# Substitutions in a nanobody against a TfoX/Sxy family protein

The site on this target, a TfoX/Sxy family protein from a Thermoleophilia bacterium, posed a problem of mixed chemistry. Its helices presented tryptophan, methionine and valine side chains close to arginines and glutamates. A binder had to cover the nonpolar surface without stranding those charges away from water or a partner.

Target sequence: MSPGTGAPEGMRNIGPTTAKWLTEVGIDSPERLRRVGAAEAYRMIKAWRPWDVTLILLWALEGAINDIDWIDVSPERRLELRREVDEVEPD

Starting nanobody sequence: QVQLVESGGGLVQAGGSLRLSCAASGADFELYLMTWFRQAPGKEREFVAAVAPMGGSTTYLPSVKGRFTISRDNAKNTVYLQMSSLKPEDTAVYYCGGFRPGDTRESRLKTYWGQGTQVTVSS

Backbone model:
């Protein structure tokens, strides 16, 4: 586990604020973010801070995982991700 | 399976206080991000407060910050919402929620909701 201050910090598309949010919800390394995936990470941050979360965050997380700029996340992939985040999991 | 059971709701006069509790069953409670949401008739469900896994950091809906305090007791598998200076607009069914990130891509986010407890604030 990285001993750094904002563990996914340094990933493409991930600034200090997003890195802090990821760490606070338990996604505290780039390896952890890759394992969790963009849709689940987005849903955790939305549960943590719903008022400022937009789909740009979802694209940023996906791009970070694949080391591409968020703007380059394909339309097909964006549709898949939106479907994943819109699913409601019953208890 | 995790089950969440809220309690502590009721009728209270404006300016009063209530403490809501949410008892959780199941393993690994300390790994869950715990939340309170509320829903008034005819309105969308609204975030109220959250407390990070393991404890520590908290977040609040701006309109309740300073009046409500979320806390957790990991030894008792319980999250609390202390509500003070209650206003009629706080009237709602309050729901406890729990969210746990997966450890791998094969694991889906685990989300759980309670059945809610009614809070009614009279003027």
């Amino acid at each position: 586990m990285s001993p750094g201050t904002g563990a996914p910090e340094g990933m493409r598309n991930i600034g200090p604020t997003t890195a802090k949010w990821l760490t606070e919800v338990g996604i505290d390394s780039p390896e952890r973010l890759r394992r969790v995936g963009a849709a689940e990470a987005y849903r955790m941050i939305k549960a943590w801070r719903p008022w400022d979360v937009t789909l740009i965050l979802l694209w940023a997380l996906e791009g970070a995982i694949n080391d591409i700029d968020w703007i380059d996340v394909s339309p097909e992939r964006r549709l898949e991700l939106r479907r994943e985040v819109d699913e409601v999991e019953p208890d | 399976q995790v089950q969440l059971v809220e309690s502590g709701g009721g009728l209270v006069q404006a300016g009063g206080s209530l403490r809501l509790s949410c008892a959780a069953s199941g393993a690994d409670f300390e790994l869950y991000l715990m939340t309170w949401f509320r829903q008034a008739p005819g309105k969308e469900r609204e975030f109220v407060a959250a407390v990070a896994p393991m404890g520590g950091s908290t977040t609040y809906l701006p309109s309740v910050k300073g009046r409500f305090t979320i806390s957790r007791d990991n030894a008792k598998n319980t999250v609390y919402l202390q509500m003070s200076s209650l206003k009629p607009e706080d009237t709602a069914v309050y729901y406890c929620g729990g969210f746990r990130p997966g450890d791998t891509r094969e694991s889906r986010l685990k989300t759980y909701w309670g059945q809610g407890t009614q809070v009614t604030v009279s003027s």

All structures and binding effects described here were computed, and none was measured in a laboratory. Residues are numbered sequentially along each chain, without an antibody numbering scheme.

In the starting model, the binder's L33 in CDR1 and A50, A52, S57 and T59 in CDR2 gathered around target W48, while framework F47 rested on target P50 and W51. CDR3 covered target M44 and reached the backbone of target R34, R35 and E40. Each variant was compared with its parent, the best design up to that point.

## S57G

Our calculations indicated that S57G was about neutral toward complex formation, and the starting design remained the parent. In CDR2, S57 had packed against target W48, whereas glycine only grazed it. The serine side chain apparently contributed little.

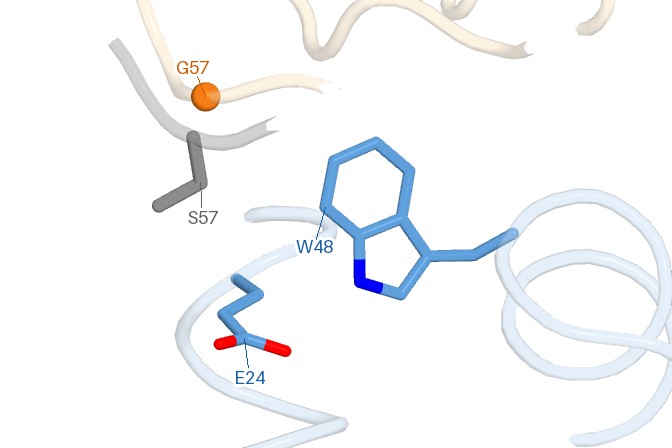
S57G near target E24 and W48, with the old side chain in gray, the new one in orange and target residues in blue. Dashes in these pictures mark polar contacts in a single prediction; the text counts only contacts that most of the models share.

## S57P

S57P improved predicted affinity and became the parent. Proline kept the contact with target W48 and added one with target E24. Its ring offers nonpolar surface that suits a tryptophan, and it restricts the backbone, so either packing or a steadier CDR2 could have helped.

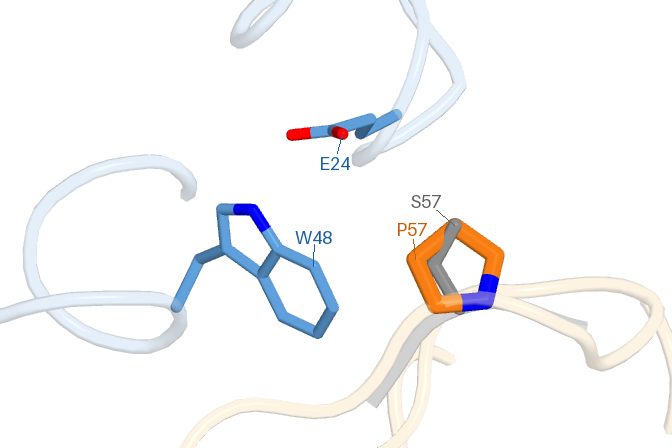
S57P beside target E24 and W48.

## F99I/P101L

The F99I/P101L form was predicted to grip the target more tightly, and both CDR3 substitutions were carried forward. P101 had lain on target V36 and M44, and leucine extended that contact to target I27. I99 kept target M44 but gave up phenylalanine's packing on A47.

Elsewhere, binder R108 gained a salt bridge to target E40 and a hydrogen bond to the backbone of target E84, though it sat near the like-charged target R43. Binder L33 lost its packing on target V25. Leucine's reach into a nonpolar patch was a plausible source of the gain, but the substitutions were not separated.

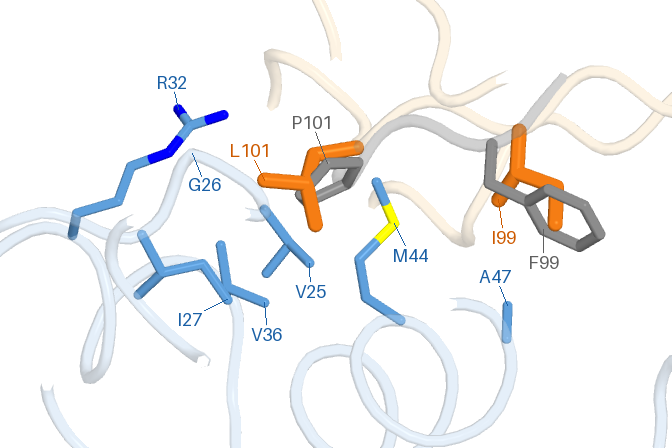
F99I/P101L with target I27, V36, M44 and A47.

## L101F/R105Y

With L101F/R105Y in CDR3, engagement was predicted to be impaired, and the parent was kept. Phenylalanine met the same target residues as leucine: I27, V36 and M44. R105 had only brushed target R35 in this parent, and tyrosine found no stable contact. A rigid ring may have fitted the patch less well, but these small contact changes did not identify the cause.

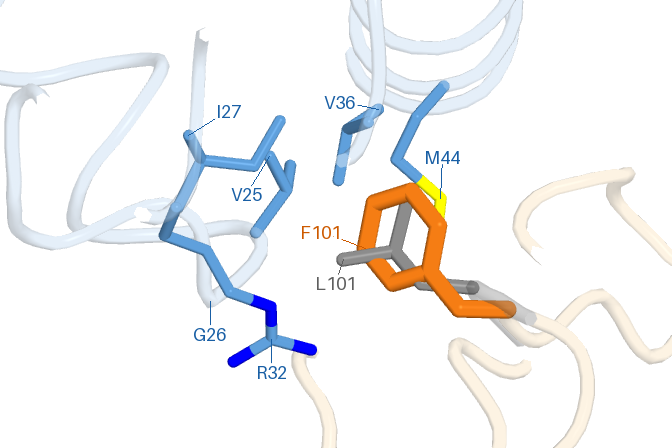
L101F among target I27, V36 and M44.

## V51L/T111S

Our calculations indicated that V51L/T111S disfavored complex formation, so it was dropped. Position 51 in CDR2 made only glancing contact with target W48 as either residue. In CDR3, T111 had packed on target P90, and serine lost that contact. The missing methyl group could explain this, although leucine might also have disturbed the binder's own packing.

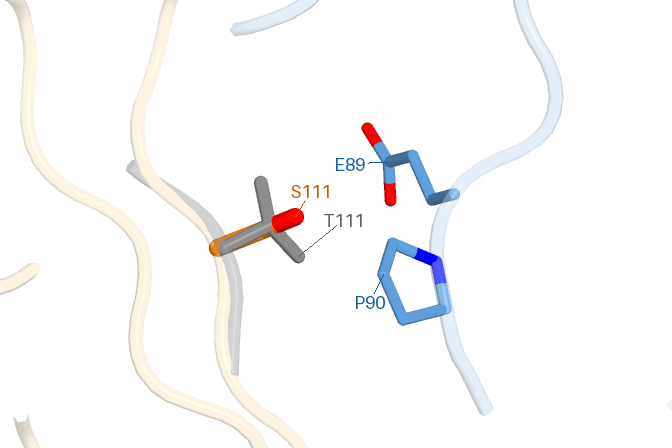
T111S near target E89 and P90.

## R100F/D103P

R100F/D103P improved predicted affinity and became the parent. CDR3 position 100 had no lasting target contact before or after. D103 had none either, and proline came only lightly against target R32, R35 and V36. Direct contacts explained little of the gain. Proline may have favored the bound shape of the loop, but neither substitution was tested alone.

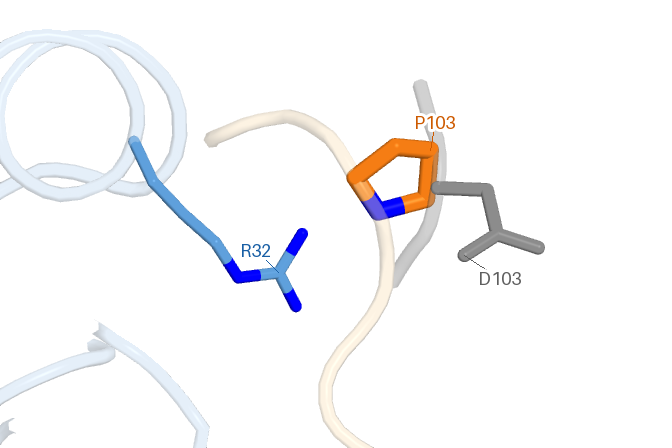
D103P near target R32.

## L33H/T104I

The L33H/T104I form was predicted to grip the target far less tightly and was set aside. No reliable binding pose emerged, so its contacts could not be read. In the parent, CDR1 residue L33 had packed on target M44 and W48, while CDR3 residue T104 merely skimmed target R35 and V36. A polar histidine against that hydrophobic surface was the likelier problem, though isoleucine could have contributed.

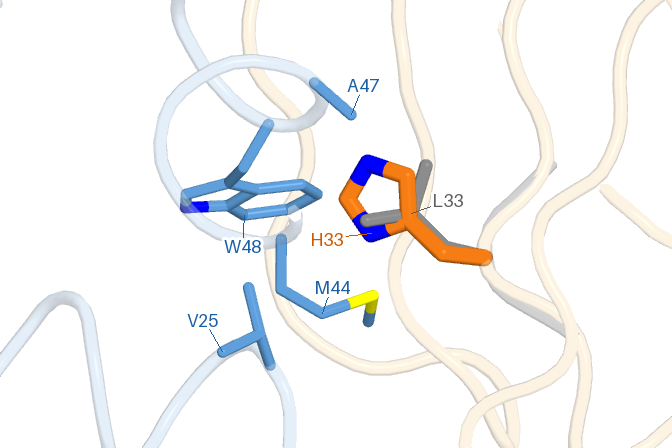
L33H laid onto the earlier design's pose, with target V25, M44, A47 and W48.

## L101F/T104A

L101F/T104A was expected to impair engagement severely and was not kept. This CDR3 variant also could not be placed with confidence. It replaced the leucine that had packed on target I27, V36 and M44, along with the threonine at the edge of target R35 and V36. Phenylalanine had now appeared in two unfavorable pairs, but so had changes to T104, which might have supported the loop's shape.

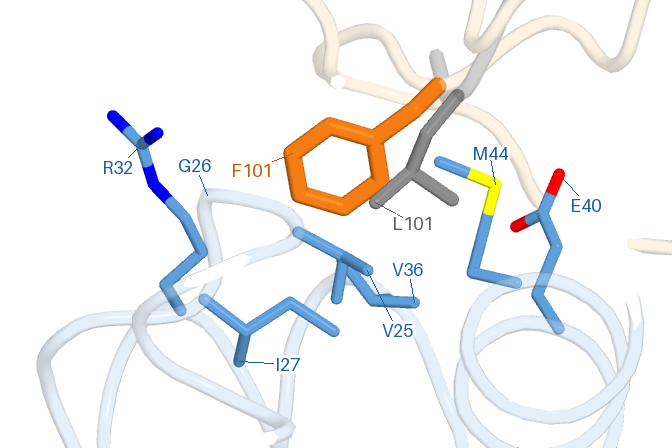
L101F with target I27, V36, E40 and M44.

## I99Y/L109V

Our calculations indicated that I99Y/L109V favored complex formation, and this CDR3 variant became the parent. I99 had by now only slight contact with target M44 and A47, whereas tyrosine packed on both, as the original phenylalanine had. V109 kept the backbone hydrogen bond to target E40 and the contact with M44, while trading packing on target R43 for E40.

Binder L33 regained target V25, L101 reached target R32, and T111 formed a backbone-to-backbone hydrogen bond with target D91. The larger ring and smaller neighbor may together have seated CDR3 more closely, though their shares were unresolved.

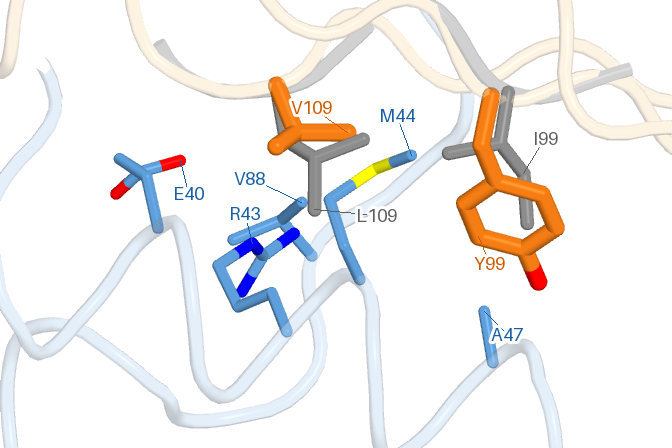
I99Y/L109V with target E40, R43, M44 and A47.

## P57W/T58W

P57W/T58W weakened predicted affinity, and the parent stayed. In CDR2, W57 reached the same target residues as proline, E24 and W48, while position 58 remained at the fringe of W48. The backbone-to-backbone hydrogen bond between binder T111 and target D91 disappeared. The large rings found no new partners and may have shifted the binder or cost it proline's rigidity.

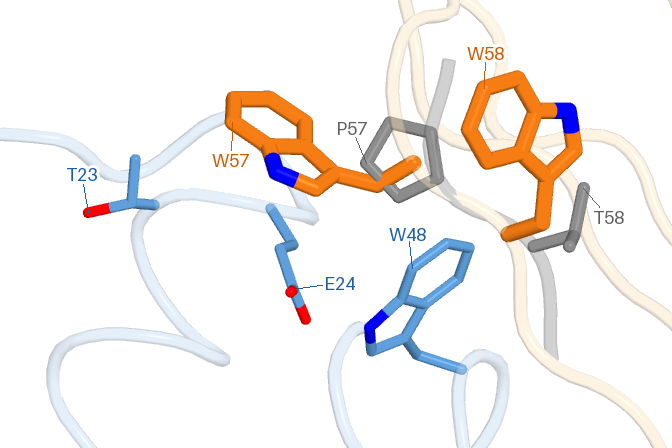
P57W/T58W near target T23, E24 and W48.

## L101V

The L101V form was predicted to grip the target far less tightly and was rejected. Valine retained target V36 and M44 but lost I27 and R32. Further along CDR3, R105 lost its packing on target G37, R108 its packing on target E40, and T111 its backbone pairing with target D91.

This single substitution showed that hydrophobicity alone was not enough. Valine is shorter than leucine and branches nearer the backbone, so it probably could not span the patch and hold the loop in place.

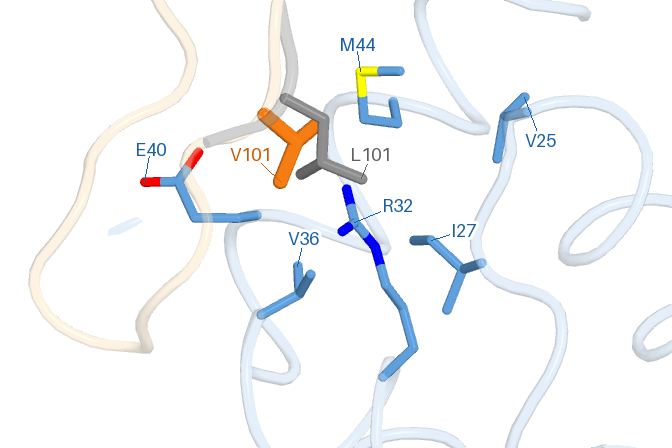
L101V with target I27, R32, V36 and M44.

## G102A/P103A

With G102A/P103A, engagement was predicted to be impaired, so the parent was retained. Both original CDR3 residues had made only light contacts around target R32 and V36. A102 gained a backbone hydrogen bond to target R32, and A103 still grazed that residue. However, binder L101 lost its packing on R32, and binder R105 lost both its backbone pairing with target R35 and its packing on G37. Replacing glycine and proline probably reshaped the turn at a cost that the new bond did not repay.

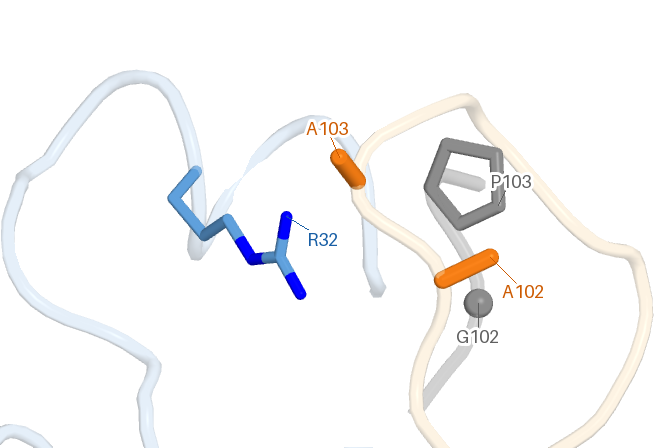
G102A/P103A near target R32, with the old binder laid onto the new pose.

## G102D

Our calculations indicated that G102D strongly disfavored complex formation, and it was discarded. Glycine had lightly touched target R32 and V36. Aspartate made no persistent contact, despite the arginines in this part of the target. Binder R105 lost its hydrogen bonds to the backbone of target R34 and R35, and its packing on G37. As with the alanine pair, the damage appeared further along CDR3, suggesting that the turn needed glycine's small size or backbone freedom.

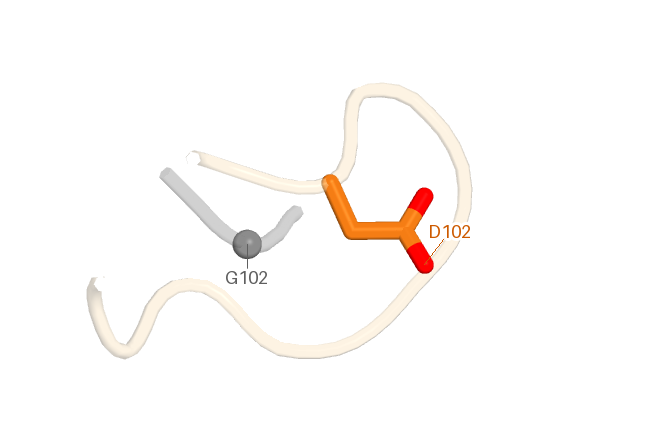
G102D, with no target residue close enough to be drawn.

## G102K/R108T

G102K/R108T greatly weakened predicted affinity and was not adopted. In CDR3, R108 had packed on target E40, formed a salt bridge with it and hydrogen-bonded to the backbone of target E84. Threonine barely reached E40, and K102 only brushed target R32.

Binder L101 gained a backbone hydrogen bond to target R32, and S107 packed on target V36. Against that, binder F47 lost its packing on target W48, and R105 again lost its bonds to target R34 and R35. Both the altered turn and the missing salt bridge could have mattered.

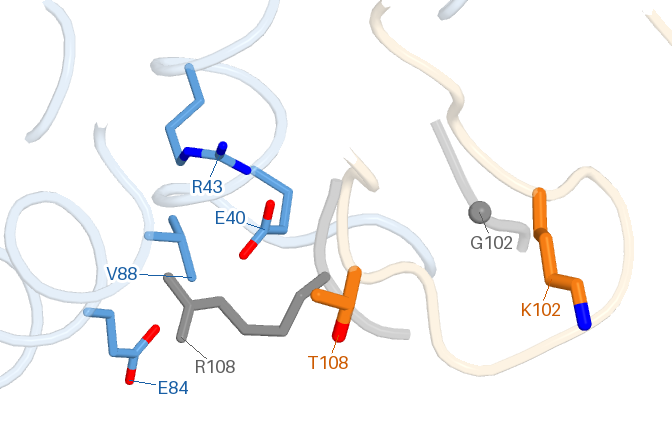
G102K/R108T with target E40, R43, E84 and V88.

## Y99E/R108N

The Y99E/R108N form was predicted to grip the target far less tightly, and the parent stood. It yielded no trustworthy pose. Glutamate put a charge where the CDR3 tyrosine had covered target M44 and A47, and asparagine could not reproduce arginine's salt bridge to target E40. Either change was a plausible cause.

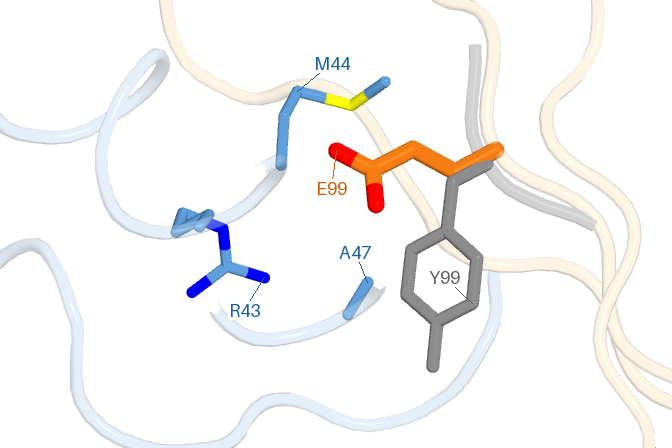
Y99E laid onto the earlier design's pose, with target R43, M44 and A47.

## L101V/T111R

L101V/T111R was expected to impair engagement greatly and was dropped. Of the target residues that leucine had covered, valine kept only M44. R111 lost threonine's backbone hydrogen bonding with target D91 and lay near the positively charged target R43. Binder R108 moved away from R43 but lost its packing and salt bridge with target E40. Since L101V alone had been very unfavorable, the added cost of charge repulsion remained uncertain.

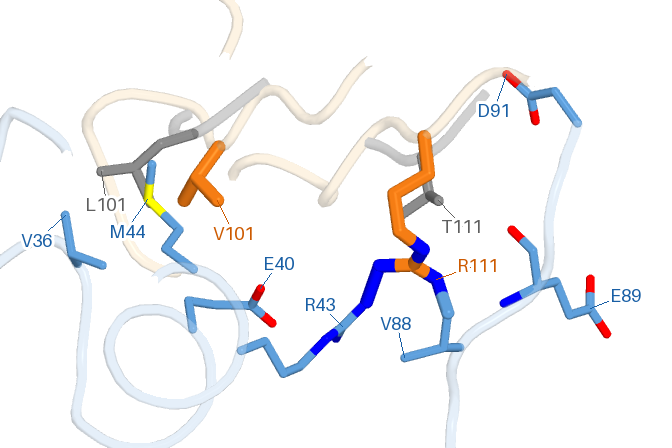
L101V/T111R with target V36, E40, R43, M44 and D91.

## L101F/R108W

Our calculations indicated that L101F/R108W strongly disfavored complex formation, and it was not carried forward. The complex could not be modelled reliably. These CDR3 substitutions put a bulky ring at the position facing target I27, R32, V36 and M44, and removed the charge that had paired with target E40. Crowding and the lost ion pair were both possible explanations.

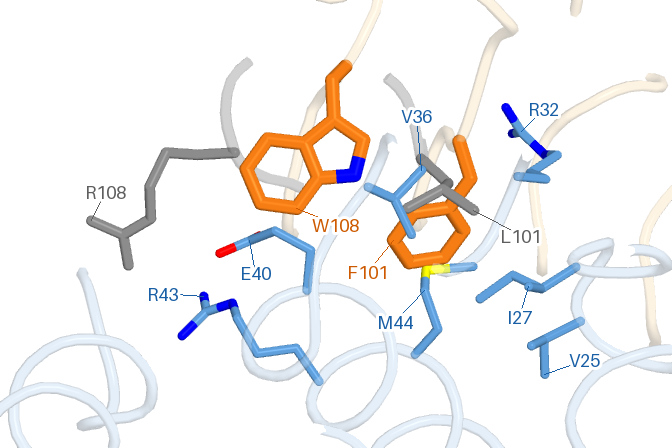
L101F/R108W laid onto the earlier design's pose, with target I27, V36, E40, R43 and M44.

## The resulting design

The best design overall was the I99Y/L109V variant, which differed from the start by S57P/F99Y/R100F/P101L/D103P/L109V. It was predicted to bind far better than the starting nanobody, and its interface was modelled with confidence.

Final sequence: QVQLVESGGGLVQAGGSLRLSCAASGADFELYLMTWFRQAPGKEREFVAAVAPMGGPTTYLPSVKGRFTISRDNAKNTVYLQMSSLKPEDTAVYYCGGYFLGPTRESRVKTYWGQGTQVTVSS

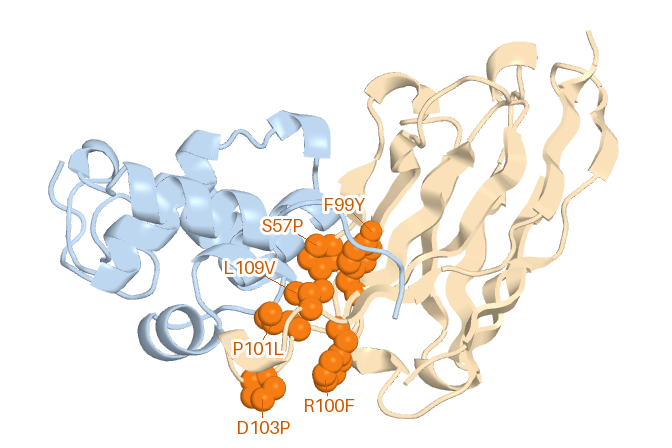
The final complex, with the target in pale blue, the binder in pale orange and side chains that differ from the start as orange spheres.

## What the target wants from a binder

The predictions favored nonpolar cover over the target's helices. Around target W48, that came from binder L33, F47, A50, A52 and P57, with T59 hydrogen-bonding to the target backbone. Proline at 57 was preferred to serine, and tryptophans at 57 and 58 together were unfavorable. Over target I27, V36 and M44, the predictions favored leucine at binder position 101. Valine appeared too short, and phenylalanine fared poorly in every pairing, though it was never isolated. Tyrosine at 99, introduced with valine at 109, suited target M44 and A47. Variants placing histidine at 33 or glutamate at 99 against this surface were strongly disfavored.

At the polar rim, the predictions favored arginine at binder position 108 opposite target E40, although its replacements always came with another substitution. They also favored keeping the hydrogen bonds from binder R105 to the backbone of target R34 and R35, and from the backbones of binder V109 and T111 to target E40 and D91. Glycine at 102, followed by proline at 103, appeared to shape the turn leading to those contacts. The predictions argued against adding a side chain at 102, even one whose charge seemed to complement the target.